# Nanobody design review: a Vibrio ester cyclase

Target, an ester cyclase from Vibrio: MSVEEVVRGFIEQVRSGKNPDLVSKYLAPVVVAHQIVSGVSEAIERTPENYREHVEEFLEAYGHFELSIEEFLVQGQKVYVRWRQDGHHEGVIYGYEPTGLELSTVGSAVYRVSENQIVDSTRESRFTKAVGSQP

Starting nanobody, numbered sequentially along its chain: QVQLQESGGGLVQPGGSLRLSCAASGSTFIFSAMGWYRQDPGKGRELVALIYKSGSANYAGSVKGRFTISRDNAKNTVYLEMSSLKPEDTAVYYCNARRYYGDNLREDFWGQGTQVTVSS

Modelled complex:
Amino acid sequence: MSVEEVVRGFIEQVRSGKNPDLVSKYLAPVVVAHQIVSGVSEAIERTPENYREHVEEFLEAYGHFELSIEEFLVQGQKVYVRWRQDGHHEGVIYGYEPTGLELSTVGSAVYRVSENQIVDSTRESRFTKAVGSQP
Amino acid sequence: QVQLQESGGGLVQPGGSLRLSCAASGSTFIFSAMGWYRQDPGKGRELVALIYKSGSANYAGSVKGRFTISRDNAKNTVYLEMSSLKPEDTAVYYCNARRYYGDNLREDFWGQGTQVTVSS
Repeated sequence: MSVEEVVRGFIEQVRSGKNPDLVSKYLAPVVVAHQIVSGVSEAIERTPENYREHVEEFLEAYGHFELSIEEFLVQGQKVYVRWRQDGHHEGVIYGYEPTGLELSTVGSAVYRVSENQIVDSTRESRFTKAVGSQP
Repeated sequence: QVQLQESGGGLVQPGGSLRLSCAASGSTFIFSAMGWYRQDPGKGRELVALIYKSGSANYAGSVKGRFTISRDNAKNTVYLEMSSLKPEDTAVYYCNARRYYGDNLREDFWGQGTQVTVSS
């Protein structure tokens, strides 16, 4: 697989929630994930299994959602991706019962590929203002 | 309402061992991660160990090889086996549990803390 095929496949099959069981095809056994979540910067170790569980958390909160790639730039072994995620408030979030209202986010990441698998990521995402300020 | 209850702290001599436990109640879900932080007076909390649903664990460098974190997902309970304890391990140890809501939101839950004192 090319660097592009690895990252595109990961986004479209795994991160999208469509085929999370394919995660071992795209992720190395240990991935260093740098991310900002709720304003907190963290570096965590992802494995295929704990990433698949992370996708299940997406599905619990948002139900089925649509993920659209808006930018995709390849340079060497690195790929920049920007995406839009459109879903609904389907689960309990911060103790609030689901409302069914639309929740949209924009996210971006740089993925580094080695030996046909993602080994490193740096990711940031946020809700768009059209969904309201916070869940 | 989620509540975290720590147990197992206390006074121990250098080289000794303790086992911390933290049980969550009031949750209908399994936390994405659970772990332990510790804090000296007047300082921020520092990560000691963190364990994910899958069993993957991260440790602070200062405790690696001496501490072992584990969890029971069915009981929403996390454990910290501490061995070869040193005076610098003296701190209040706080249980932490985390829930992620996709890529954007992280909710943290904290226990009240349990004192660990390593002194001769």

All structures and binding outcomes here are predictions from a modelled interface, not measurements.

## CDR3 positions 101, 103 and 104

The first design carries D103E in CDR3, and the modelled interface deteriorates relative to the starting nanobody. Binder Asp103 forms salt bridges with target Arg15 and Arg123, hydrogen-bonds to His54, rests against Phe58, and bonds through its backbone to Arg123 and Ser125. Glutamate keeps the salt bridges but loses the hydrogen bonds, suggesting that its extra length displaces the loop in this pose.

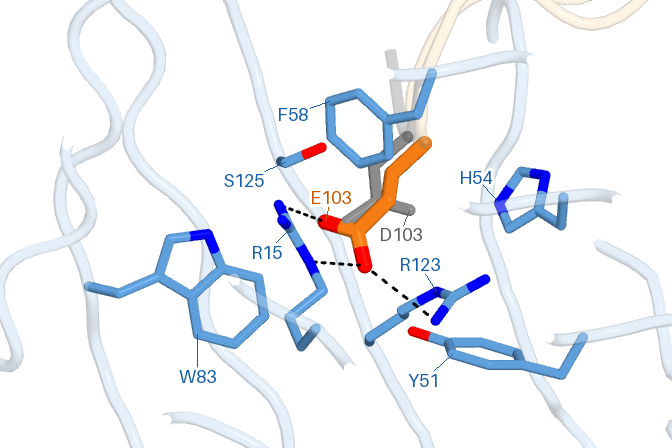
D103E, with the old side chain gray, the new one orange, and target residues including Arg15, His54, Arg123 and Ser125 blue. The close-ups each come from a single predicted structure, whose polar contacts are dashed; the text goes by what most predictions agree on, which may be fewer bonds.

With D103N, the nanobody is far less likely to bind, by the model. No reliable pose emerges to show the new contacts. Asparagine is close to aspartate in size but uncharged, so losing the salt bridges to the target arginines is the probable cause.

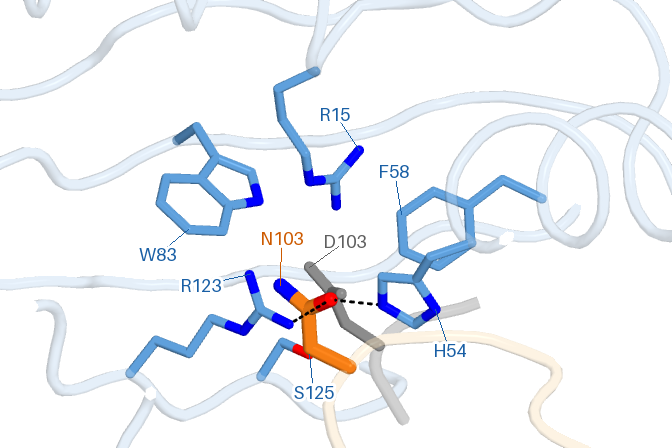
D103N among target Arg15, His54, Phe58 and Arg123.

N104T leaves the modelled interface about level. Binder Asn104 lies against target Thr105, Ser125 and Phe127 and hydrogen-bonds to the Ser125 backbone. Threonine also bonds to Ser125, preserves a main-chain bond with target Ser38, and meets Arg126 and Phe127. Elsewhere, target Glu57 gains contact with binder Tyr100 but loses its salt bridge to Lys53. These exchanges appear to cancel, and the mutation is not kept.

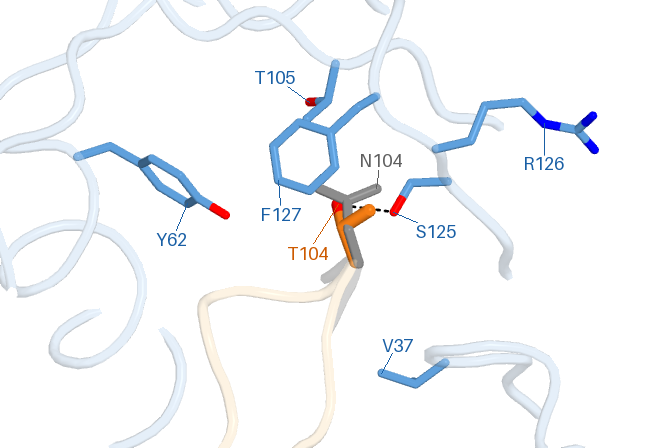
N104T beside target Thr105, Ser125, Arg126 and Phe127.

The next design, Y101F, is less likely to bind, by the model. Binder Tyr101 nestles against target Ala61, Ile93 and Tyr94, bonds through its own backbone to Tyr62, and hydrogen-bonds to the Tyr94 backbone. Phenylalanine lacks the hydroxyl for that last bond, a plausible explanation, although its pose is too uncertain to confirm it.

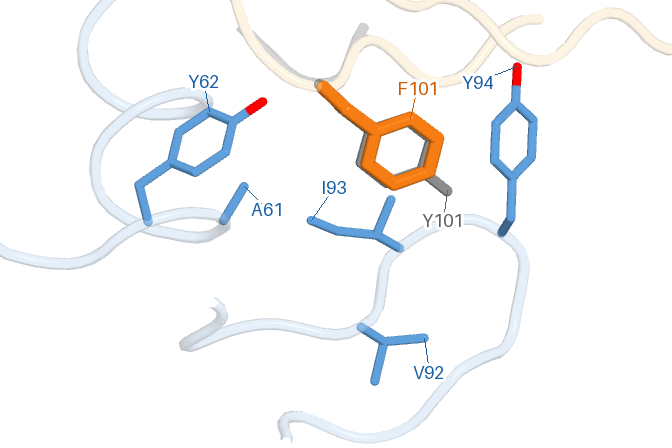
Y101F with target Ala61, Tyr62, Ile93 and Tyr94.

Under Y101T, the modelled interface deteriorates sharply. Again the complex cannot be placed with confidence. Threonine is probably too short to replace either the tyrosine's hydrogen bond or its ring packing against target Ile93 and Tyr94.

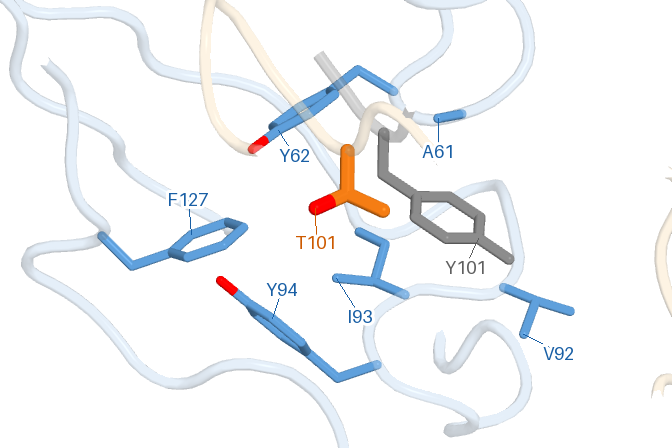
Y101T near target Ala61, Tyr62, Ile93, Tyr94 and Phe127.

D103M makes predicted binding much less likely and yields no dependable structure. Methionine cannot form salt bridges with target Arg15 and Arg123, so the result agrees with D103N in pointing to a need for negative charge. The starting nanobody remains the running best.

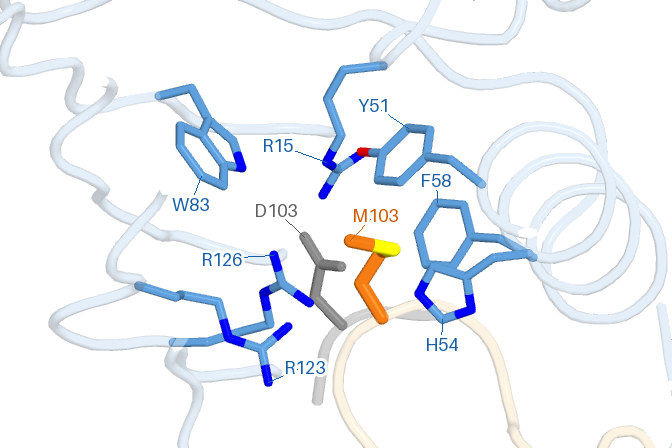
D103M surrounded by target Arg15, His54, Phe58, Trp83 and Arg123.

## CDR2 position 56

With S56D, the modelled interface improves greatly. Binder Ser56 only grazes target Thr47, in a loop, and Asn50, in a helix. Aspartate hydrogen-bonds to both and sits against Thr47, presumably because its carboxylate reaches donors that the shorter serine cannot. CDR3 adjusts too: the Asp103 side chain gains a hydrogen bond to target Ser125, while Arg98 loses its salt bridge to target Glu42. This design becomes the running best, and S56D is carried forward.

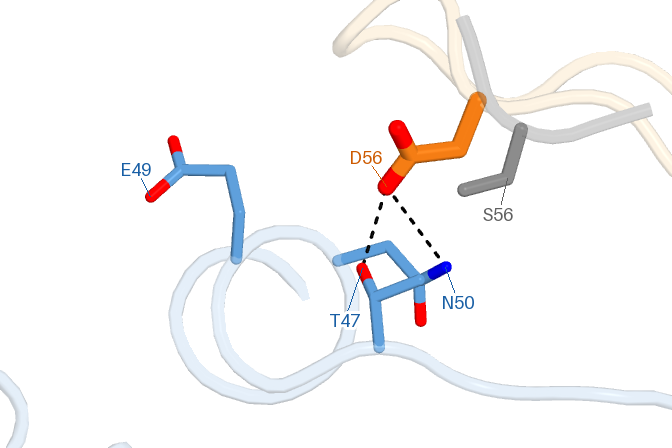
S56D next to target Thr47, Glu49 and Asn50.

## CDR3 positions 100 to 108

On the S56D background, D103E leaves predicted binding essentially unchanged. Here binder Asp103 pairs with target Arg15 and Arg123, touches Trp83 and bonds to Ser125. Glutamate gives up the Arg123 salt bridge but adds contact with Glu124 and a backbone bond to Ser125. Binder Asn104 gains a bond to the target Ile36 backbone, while binder Tyr37 and Arg106 lose theirs to Glu42 and Gln35, respectively. Tolerance of the longer acid seems to depend on the surrounding pose. Asp103 stays.

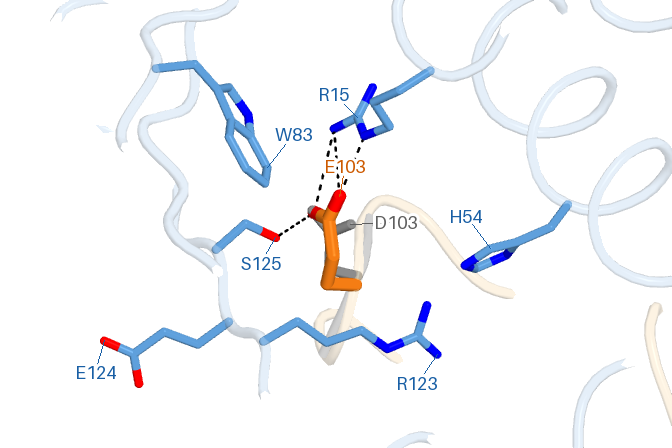
D103E with target Arg15, Trp83, Arg123, Glu124 and Ser125.

The Y100W design is about as likely to bind as the running best, by the model. Binder Tyr100 leans on target His54, and the larger tryptophan also reaches Gln35 and Ile44. Binder Tyr52 picks up a bond to the target Glu45 backbone. The contacts do not explain why these additions bring no benefit, and Tyr100 is retained.

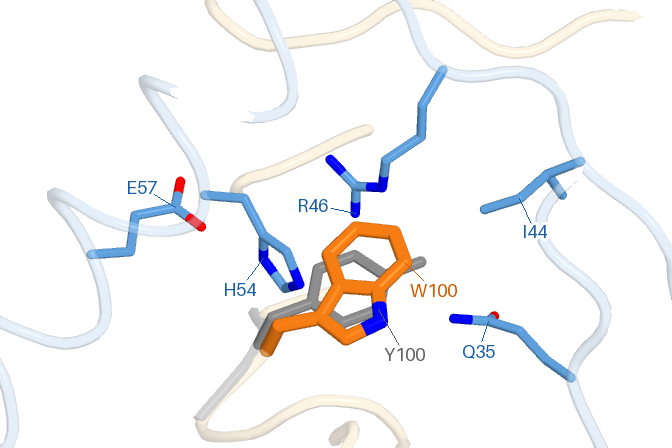
Y100W among target Gln35, Ile44 and His54.

When N104T is added to the S56D design, the modelled interface deteriorates. Binder Asn104 here contacts target Glu124 and bonds to the Ser125 backbone, whereas threonine repeats its earlier arrangement with Ser38, Ser125, Arg126 and Phe127. Binder Arg98 and Tyr100 regain their links to target Glu42, but binder Tyr37, Tyr52 and Arg99 lose theirs to Glu42, Arg46 and Val92, respectively. Threonine may favor a pose like the starting one, which would cost little before S56D and more afterward.

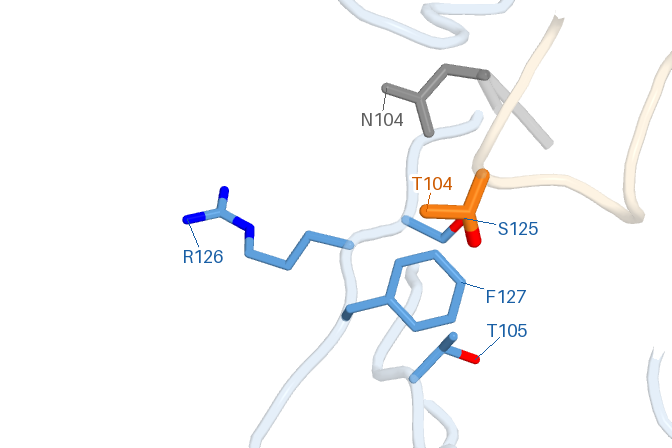
N104T, with the old binder laid onto the new pose, beside target Thr105, Ser125, Arg126 and Phe127.

D108N lowers the predicted likelihood of binding. Binder Asp108 merely brushes target Val37, and asparagine has no consistent target contact. Binder Arg106 loses its packing against Val37, while Asp103 gains contacts with target Arg15 and Ser125. Direct contacts do not account for the result, though the charge may help shape CDR3.

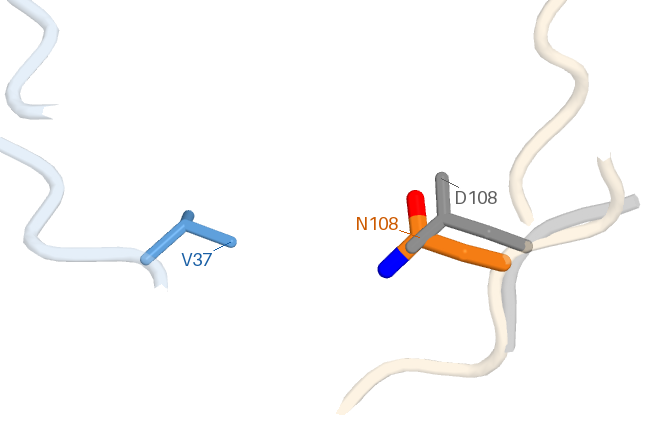
D108N and target Val37.

With N104R, the modelled interface deteriorates severely. Arginine only skims target Glu124 and Ser125, giving up the asparagine's packing and hydrogen bond. Binder Asp103 loses its bond to Ser125, and Asp56 loses its Thr47 packing and Asn50 bond, although Arg98 again pairs with target Glu42. A long, positive side chain near target Arg123 may unsettle the whole pose. The running best still carries only S56D.

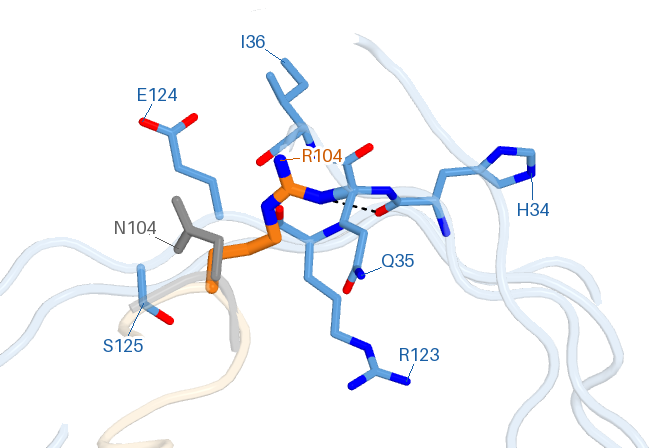
N104R near target Gln35, Ile36, Arg123, Glu124 and Ser125.

## CDR2 position 52 and CDR3 position 104

Y52F makes the nanobody more likely to bind, by the model. Binder Tyr52 lies against target Arg46 and Asn50, and phenylalanine keeps both contacts while adding Ile44. Removing the hydroxyl may let the ring settle onto this nonpolar strand residue, outweighing the lost hydrogen bond between binder Asp56 and target Asn50. The running best is now Y52F+S56D.

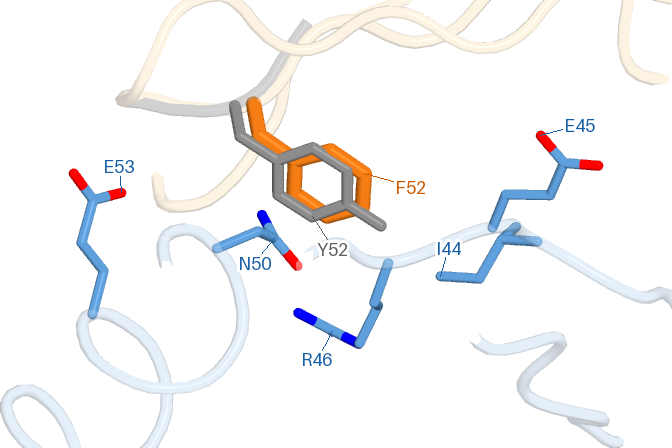
Y52F with target Ile44, Arg46 and Asn50.

The modelled interface holds steady under N104G. Binder Asn104 rests on target Glu124, while glycine makes only glancing contact with Val37, Arg123 and Glu124. Neighboring Asp103 takes up the Glu124 contact and trades its side-chain bond to Ser125 for a main-chain one, and binder Arg98 regains its Glu42 salt bridge. These shifts may compensate for the missing side chain. The mutation is not carried forward.

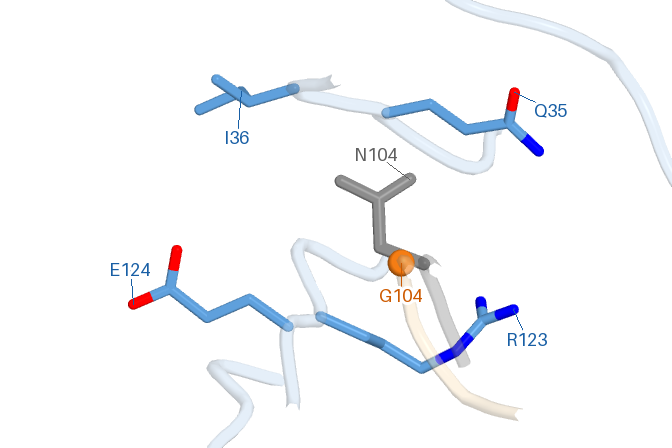
N104G beside target Gln35, Ile36, Arg123 and Glu124.

F52L produces a design far less likely to bind, by the model. Leucine still touches target Ile44 and Asn50 but no longer Arg46. Binder Tyr37, Arg99 and Asp103 lose contacts with target Glu42, Val92 and Trp83, respectively, and gains at binder Asp56, Arg98 and Tyr100 do not make up for them. Since tyrosine and phenylalanine both reach Arg46, a flat aromatic ring appears to matter beyond simple hydrophobicity.

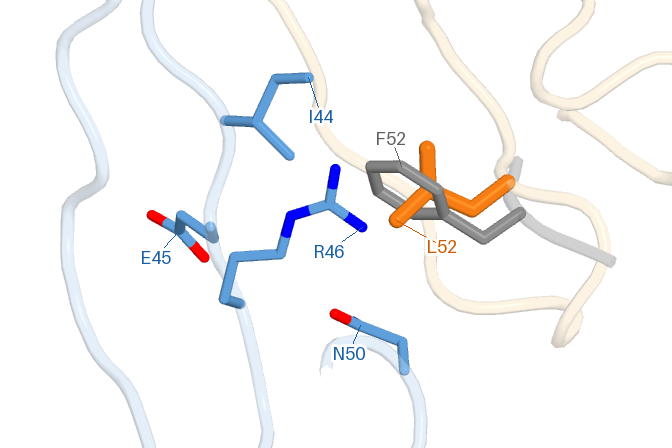
F52L among target Ile44, Glu45, Arg46 and Asn50.

## The whole interface

The best design overall is Y52F+S56D. Its interface is confidently modelled, and it is predicted to be far more likely to bind than the starting nanobody.

Final sequence: QVQLQESGGGLVQPGGSLRLSCAASGSTFIFSAMGWYRQDPGKGRELVALIFKSGDANYAGSVKGRFTISRDNAKNTVYLEMSSLKPEDTAVYYCNARRYYGDNLREDFWGQGTQVTVSS

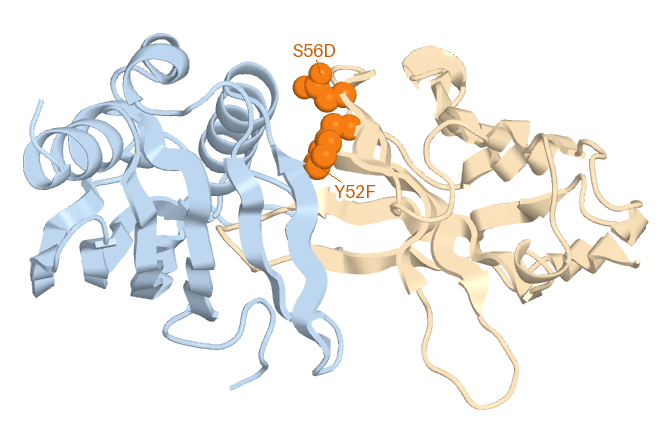
The final complex, with the target pale blue, the binder pale orange, and the Y52F+S56D side chains as orange spheres.

In CDR2, the predictions favor aspartate at 56, bonded to target Thr47, and an aromatic ring at 52, preferably phenylalanine, against Ile44, Arg46 and Asn50. In CDR3, they favor tyrosine at 101, beside target Ile93 and Tyr94, and an acid at 103 facing Arg15 and Arg123, with aspartate the safer choice. Binder Lys53 and Arg106 form salt bridges with target Glu57 and Glu42, but neither was varied.

Tryptophan at 100 and glycine at 104 are tolerated without predicted gain. The predictions argue against uncharged residues at 103, losing the hydroxyl or ring at 101, leucine at 52, asparagine at 108, and arginine at 104, where threonine is also unfavorable once Asp56 is present.